Mutations in a minibinder against an archaeal DUF2493 protein

The target is a DUF2493 domain-containing protein from a Thermoplasmata archaeon.

Target sequence: MLNKEGKSMKIFIAHSLGLTNKAIKHAEALEAEGCETYVPGRDTPQHLSAKEIYKRNVEAIKEADEVHVIWDGTSQGTLFDLGAAYALGKPILIVYVKMRTWHSFLLEHVGEML

Starting binder sequence: SEEDEEVKRLFREALKQLKKARKAIKEKGPGSKEAQEAIDKAAKLAGKVKEKSKGNPDVEIFYKFLAIVKFVLIVVNSN

Structure prediction before any mutation:
């Protein structure tokens, strides 16, 4: 899948760490379609300081064409990535939310539901 | 009640400012004065909503979201 510049679409997958396997499965489907993916639970070294992890994730969001969200409804890291994607003007696709109560309030206003 | 209507009004105004910030980000970039001013207004309004809503989880998430957006705009513009 190609972006407007004729290069592989770059997808950042904002996800709860407890949903890393779901995020990887989604990434594999996207990669099979020719996308490049960034999955923090797979691709960001977890021994780094919180500041360094934050910096790497923001840089990956800046480079992304879209941000996809796989959220348990409570994880603060995913909420941070959602806010960063919004601030950076990135299209946001909500792929999965475990708790639907939070879904209708925040997600209605910030992203597109799959 | 009239307090509930005031909370709804403040929330709608905060959302309006957030959407204004998003539009300015897309048209003029995250560093634009318009984006920063709109997000500042949205965050202040969300703070008032939070004070009046006494721990409503949806309001807490919205407030945190706005704080994150504001923080990222500051960081991006400091580099």
């Amino acid at each position: 899948m190609l972006n407007k510049e004729g290069k592989s679409m770059k997808i950042f997958i904002a996800h709860s760490l407890g949903l890393t396997n779901k995020a990887i499965k989604h990434a594999e489907a996207l990669e099979a379609e020719g996308c490049e993916t960034y999955v923090p639970g797979r691709d960001t070294p977890q021994h780094l300081s919180a500041k360094e992890i934050y910096k790497r994730n923001v840089e990956a969001i800046k480079e992304a064409d879209e941000v996809h969200v796989i959220w348990d409804g409570t994880s603060q890291g995913t909420l941070f990535d959602l806010g960063a994607a919004y601030a950076l003007g990135k299209p946001i696709l909500i792929v999965y939310v475990k708790m639907r109560t939070w879904h209708s309030f925040l997600l209605e206003h910030v992203g597109e539901m799959l | 009640s009239e307090e509930d209507e005031e909370v709804k009004r403040l929330f709608r105004e905060a959302l309006k400012q957030l959407k204004k910030a998003r539009k300015a980000i897309k048209e003029k970039g995250p560093g634009s004065k318009e984006a920063q001013e709109a997000i500042d207004k949205a965050a202040k309004l969300a703070g008032k909503v939070k004070e009046k809503s006494k721990g409503n989880p949806d309001v807490e998430i919205f407030y945190k979201f706005l704080a994150i957006v504001k923080f990222v705009l500051i960081v991006v513009n400091s580099n």

All structures and binding outcomes here come from computed models of the complex, not from measurement.

The first variant combines K19Y and F65V and is predicted to impair binding severely, so the starting design remains the running best. In the binder's third helix, Phe65 spans the target's Leu79, Leu82, Gly83, Tyr86, Leu106 and Val110, whereas valine reaches only Leu79 and Leu106. Position 19, in the first helix, is peripheral with either side chain. Underfilling the hydrophobic patch is the likelier cause, although the mutations are not separated.

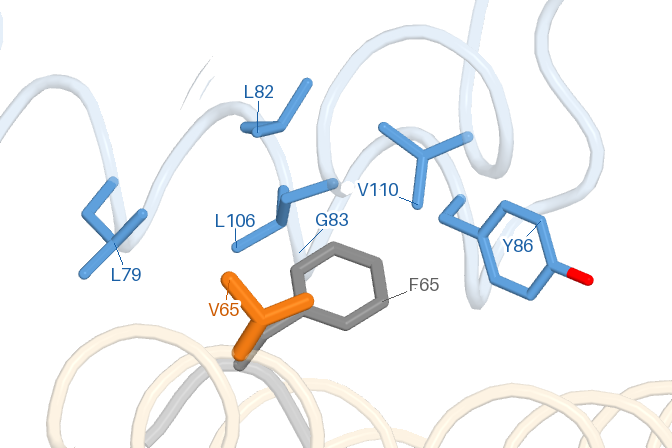
F65V beside target Leu79, Leu82, Gly83, Tyr86, Leu106 and Val110, with the old side chain gray, the new one orange and target residues blue. Only one of the repeated predictions is pictured each time, with dashes for its possible hydrogen bonds; the text goes by what most predictions agree on, which may be fewer bonds.

K19R alone leaves predicted binding essentially unchanged and is not kept. Arginine preserves the positive charge and, like lysine, only grazes the target's Tyr86 and His109.

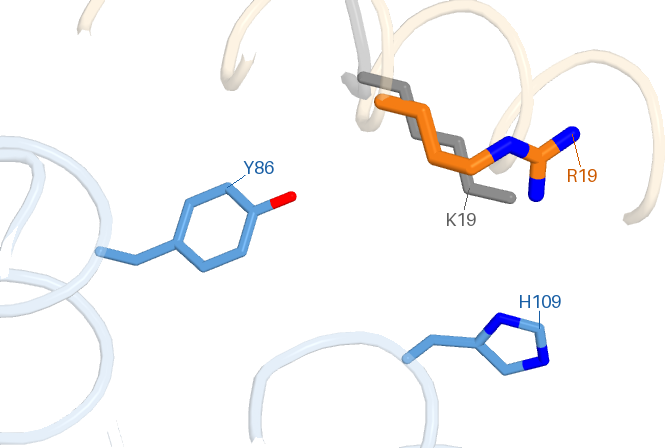
K19R with target Tyr86 and His109.

K19W is predicted to improve binding and becomes the running best. The tryptophan itself only brushes the target's Tyr86, so its own contacts do not explain the gain. The pose shifts, however: binder Asp4, Val7 and Lys8 now meet the target's Trp102, while Leu15, Leu18 and Arg22 lose contacts with the target's His109 or Tyr86. The benefit may come from this reseating of the first helix.

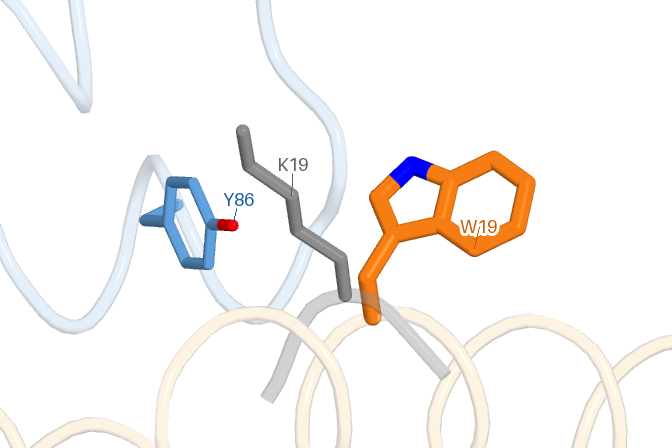
K19W with target Tyr86, the old binder superimposed on the new pose.

Adding I61M and F62L, both in the third helix, is predicted to stabilize the complex, and both are carried forward. Met61 retains the isoleucine's contacts with the target's Trp71, Leu79 and His103 and also reaches Trp102 and Leu106. Leu62 touches the same target residues as the phenylalanine: Trp102, Phe105 and Leu106. Binder Arg12 also gains a hydrogen bond to the target's His109. Flexible methionine beside a smaller neighbor may fit this largely nonpolar surface better, but neither mutation can be credited alone.

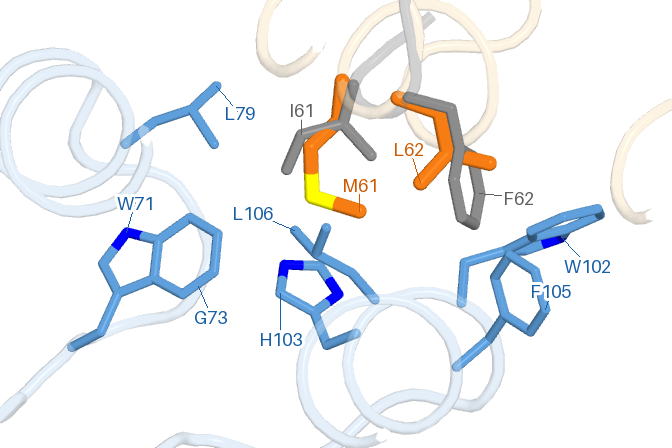
I61M and F62L among target Trp71, Leu79, Trp102, His103, Phe105 and Leu106.

With W19R and P30L, the binder is more likely to bind, by the model, and this variant becomes the running best. Trp19 has no steady target contact by this stage, whereas Arg19 lies against the target's Tyr86 and hydrogen-bonds to it. Position 30, in a binder loop, stays clear of the target with either residue. Because arginine at 19 made no difference in the starting design, the gain may depend on the intervening changes or on an indirect effect of Leu30.

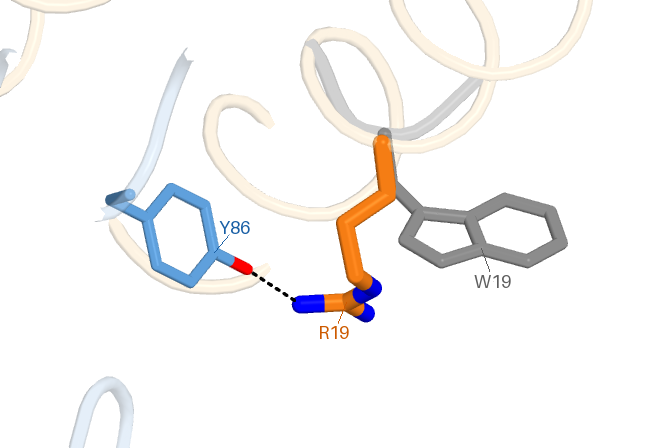
W19R with target Tyr86.

V69W with V72I is predicted to destabilize the complex sharply and is discarded. In the running best, binder Val69 sits against the target's Gly83, Tyr86 and Ala87, and Val72 against Phe80, Ala84 and Ala87. The variant yields no reliable pose from which to read new contacts. Glycine and alanine let the helices approach closely, so a bulky tryptophan plausibly cannot fit, though the isoleucine may contribute.

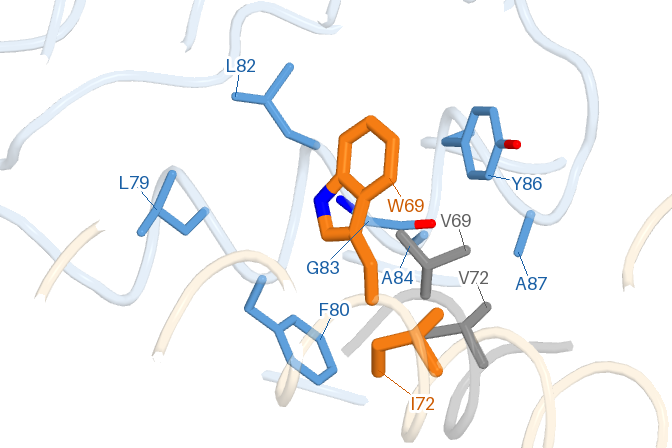
V69W and V72I with target Phe80, Gly83, Ala84, Tyr86 and Ala87.

V72T has no appreciable effect on predicted binding and is not adopted. Threonine keeps the contacts with the target's Ala84 and Ala87 but loses Phe80. Its branched shape resembles that of valine, which probably explains why a hydroxyl is tolerated.

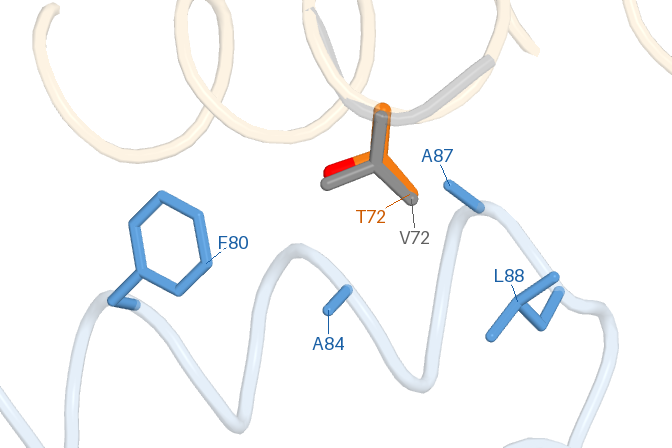
V72T with target Phe80, Ala84, Ala87 and Leu88.

The variant carrying R12E and D58G is about as likely to bind, by the model, and the running best stands. Despite the charge reversal, Glu12 in the first helix still touches the target's Phe105 and hydrogen-bonds to His109, whose ring can act as donor or acceptor. Gly58, early in the third helix, gives up the aspartate's salt bridge to the target's Arg100 and most of its contact with Trp102. That ion pair appears to contribute little.

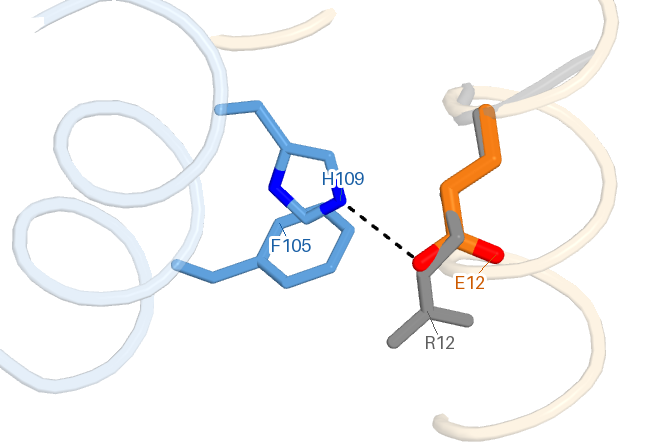
R12E with target Phe105 and His109.

K8R with V75A neither boosts nor diminishes predicted binding, and neither mutation is retained. Arg8 rests against the target's Trp102 and Phe105 as lysine does, offering a similarly long, charged chain. Binder position 75, in the third helix, has no steady target contact before or after.

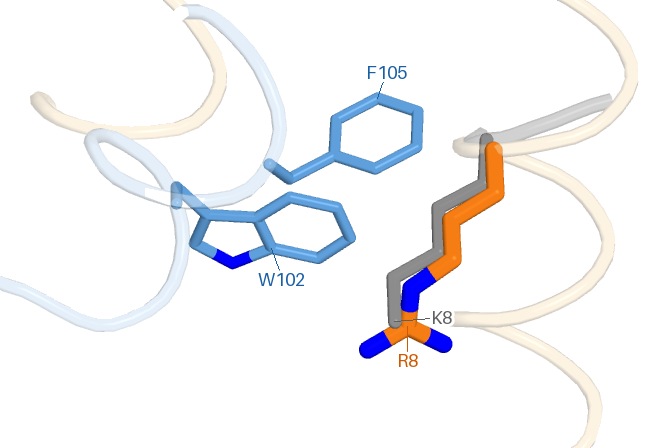
K8R with target Trp102 and Phe105.

M61K together with L62F is predicted to diminish binding greatly, and the pair is dropped. Lys61 keeps the target's Trp71 and Leu79 but loses Trp102, His103 and Leu106, while Phe62 has the same partners as leucine. Binder Val7, Lys8 and Arg12 also lose contacts with the target's Trp102 or Phe105. Since earlier designs accommodate Phe62, the more probable cause is a charge placed in a largely hydrophobic site.

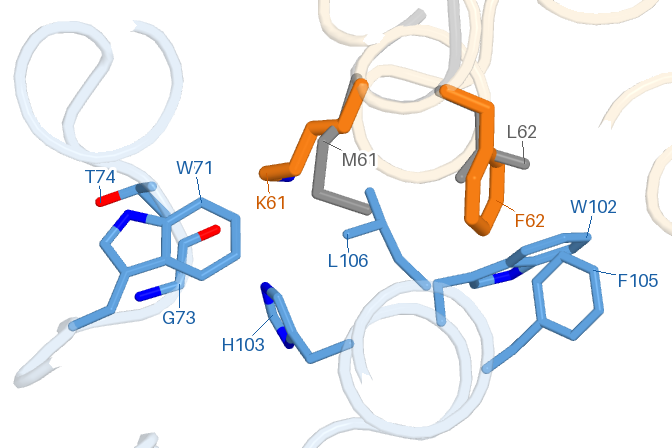
M61K and L62F with target Trp71, Trp102, His103, Phe105 and Leu106.

R12I and F71H together leave the predicted stability of the complex about level and are not kept. Ile12 still touches the target's Phe105 and His109 but cannot form the side-chain hydrogen bond. In the third helix, His71 only skims the target's Phe80, which the phenylalanine contacts directly. The salt bridge from binder Asp58 to target Arg100 also disappears. None of these interactions seems essential.

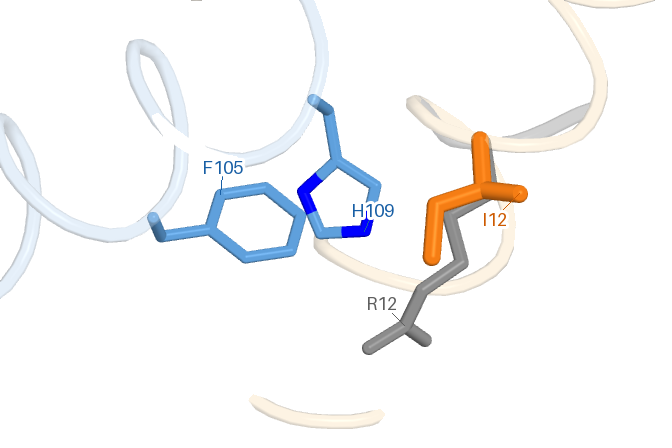
R12I with target Phe105 and His109.

For I68S with V76S, both in the third helix, the model predicts little change in binding, and the running best is unaltered. Binder Ile68 covers the target's Leu79, Phe80 and Gly83, while serine touches only Phe80. Binder Ser76 loosens the valine's contact with the target's Leu88. New contacts, from binder Phe11 to target His109 and from binder Val72 to target Leu88, may offset the lost nonpolar surface.

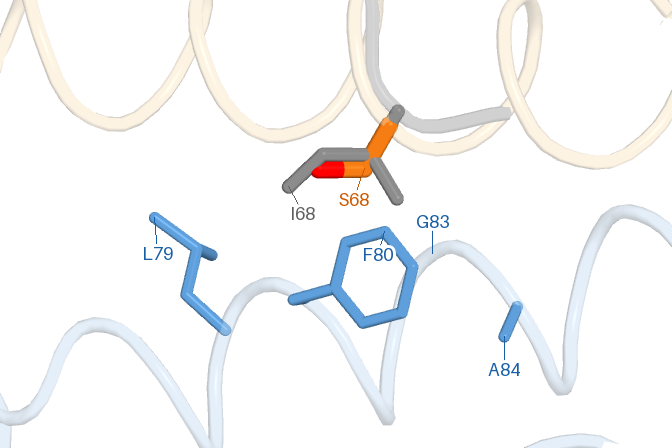
I68S with target Leu79, Phe80, Gly83 and Ala84.

L15F, in the first helix, is predicted to be neutral for binding and is set aside. The larger ring keeps the target's Tyr86 and His109 and extends to Val110, and binder Phe11 and Arg22 gain contacts. However, binder Arg12 and Arg19 lose their hydrogen bonds to the target's His109 and Tyr86, respectively. The gains and losses may cancel.

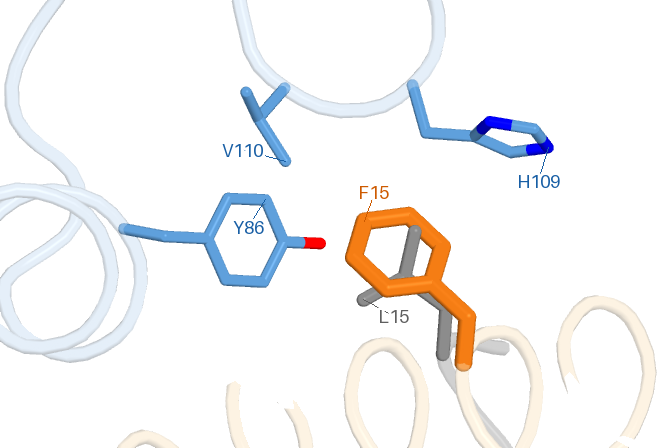
L15F with target Tyr86, His109 and Val110.

Combining K54P and M61I makes the binder far less likely to bind, by the model, and neither is carried forward. Ile61 retains the target's Trp71, Leu79 and His103 but not Trp102 or Leu106, and the binder's first helix rearranges its contacts around the target's Trp102 and Phe105. Position 54 makes no steady target contact, but it lies in the loop before the third helix, where proline could constrain the backbone. Earlier designs accommodate Ile61, so the proline may be responsible.

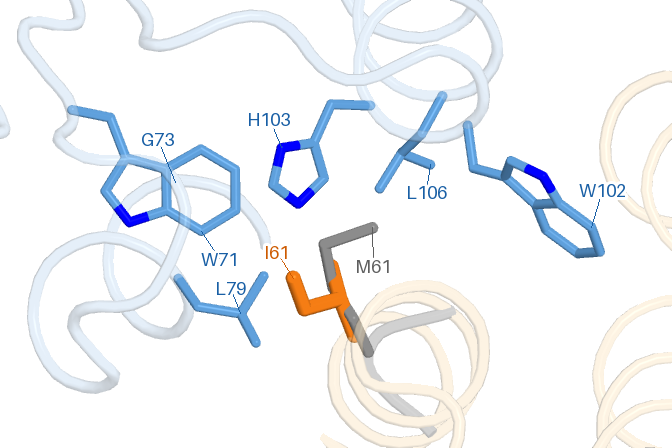
M61I with target Trp71, Leu79, Trp102, His103 and Leu106.

I68Y produces no clear change in predicted binding and is not retained. Tyrosine stays against the target's Leu79 and Phe80 but leaves Gly83, and binder Lys64 loses both its hydrogen bond to the target's Gln76 and its contact with Leu79. Together with the serine result, this suggests that position 68 accepts a wide range of sizes.

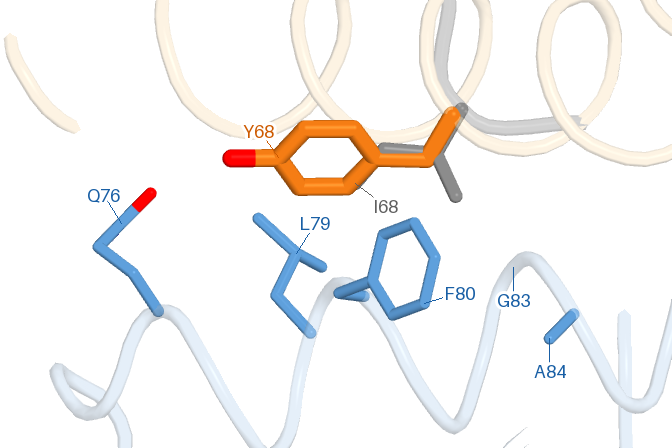
I68Y with target Gln76, Leu79, Phe80 and Gly83.

When M61I is paired with D40K, the complex is predicted to be about as stable as the running best, which stays in place. Position 40, in the binder's second helix, is away from the interface. Ile61 here touches only the target's His103 and Leu106, while binder Phe11 gains the target's His109. Unless Lys40 compensates indirectly, the wider reach of methionine is dispensable, which points further toward Pro54 as the source of the earlier loss.

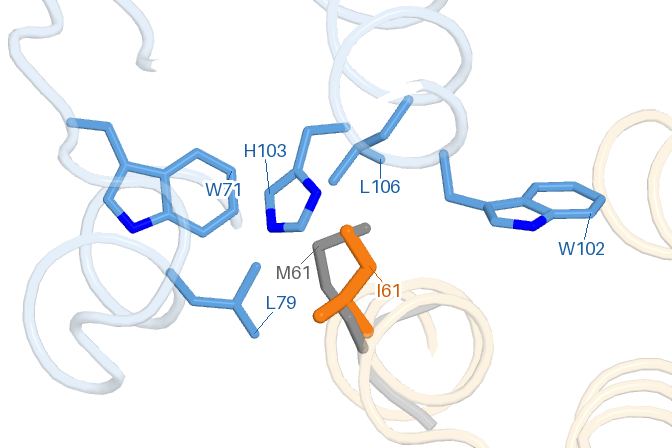
M61I with target Trp71, Leu79, Trp102, His103 and Leu106.

F11L with I68L is predicted to impair binding and is rejected. Leu11, in the first helix, meets the target's Phe105 and Leu106 as phenylalanine does, and Leu68 keeps Leu79 and Phe80 but loses Gly83. Binder Leu62 parts from the target's Phe105, and binder Lys64 from Gln76 and Leu79. Because Tyr68 shows the same losses at positions 64 and 68 without penalty, the smaller side chain at 11 is the stronger suspect, though it is not tested alone.

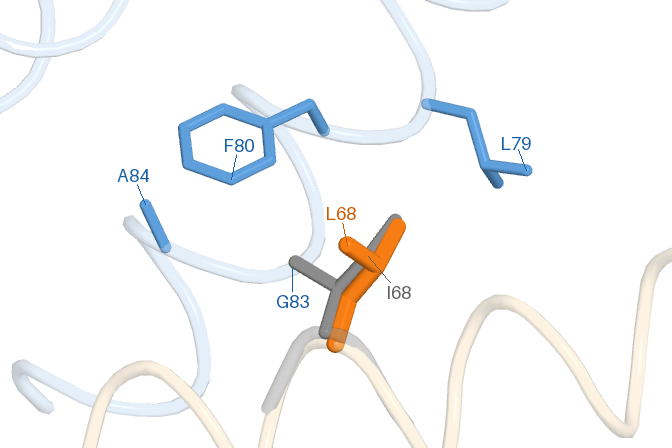
I68L with target Leu79, Phe80, Gly83 and Ala84.

The model predicts that K8M with M61H destabilizes the complex, so the running best is retained. Met8 preserves the lysine's contacts with the target's Trp102 and Phe105. His61 hydrogen-bonds to the target's Gln76 and His103 and still touches Leu79, but loses Trp71, Trp102 and Leu106. Binder Asp58 also loses its salt bridge. As with lysine, a polar side chain at 61 seems a poor substitute for a hydrophobic one, even with new hydrogen bonds.

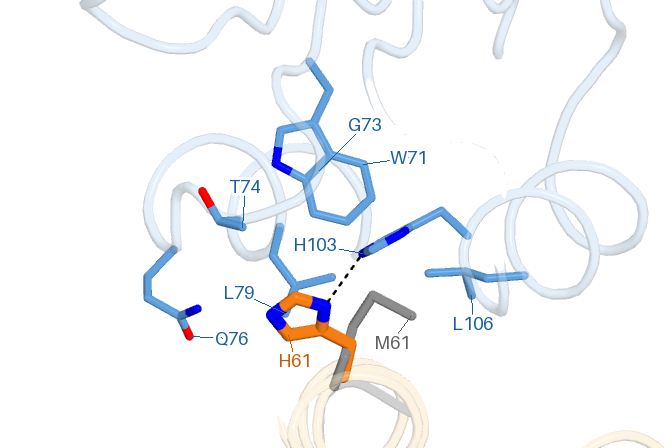
M61H with target Trp71, Gln76, Leu79, His103 and Leu106.

K64F, in the third helix, leaves the binder no more or less likely to bind, by the model, and is not adopted. Lysine hydrogen-bonds to the target's Gln76 and lies along Leu79, whereas phenylalanine makes only glancing contact with either. The hydrogen bond again appears expendable.

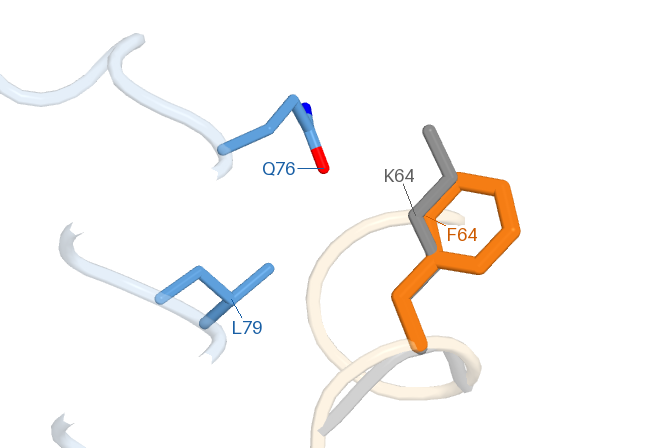
K64F with target Gln76 and Leu79.

The best design overall is the one reached with W19R and P30L, and it differs from the start by K19R, P30L, I61M and F62L. Its interface is modelled with confidence, and it is predicted to bind far better than the starting design.

Final binder sequence: SEEDEEVKRLFREALKQLRKARKAIKEKGLGSKEAQEAIDKAAKLAGKVKEKSKGNPDVEMLYKFLAIVKFVLIVVNSN

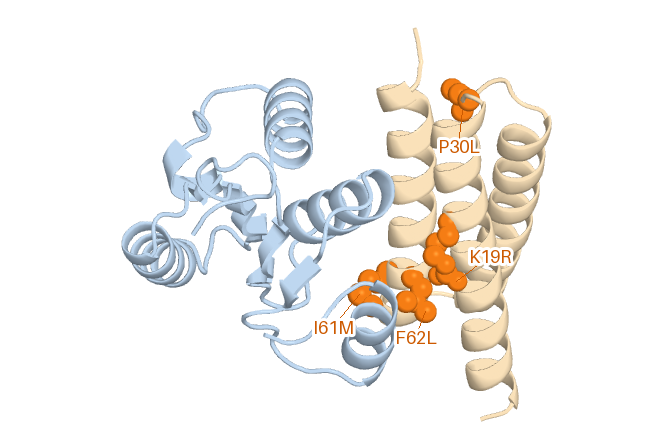
The final complex, with the target pale blue, the binder pale orange and the side chains that differ from the start as orange spheres.

For this target, the predictions favor a mainly hydrophobic binding face, although most evidence for individual positions comes from paired mutations. A large aromatic side chain at binder position 65 fills the patch between the target's Leu79, Tyr86 and Leu106. A nonpolar residue at 61, methionine or isoleucine, suits the site near the target's Trp71, His103 and Leu106. Binder Leu62 and Phe11 cover the target's Phe105 and Leu106, and compact residues at 69 and 72 fit against its glycine and alanines, with threonine tolerated at 72.

At the margins, binder Arg19 is compatible with the target's Tyr86, while positions 8, 12, 15, 58, 64, 68, 71 and 76 accept substitutions, and the polar contacts tested there appear optional. The predictions argue against shrinking binder Phe65 or Phe11, placing lysine or histidine at 61, adding bulk at 69 and 72 together, and introducing proline at loop position 54.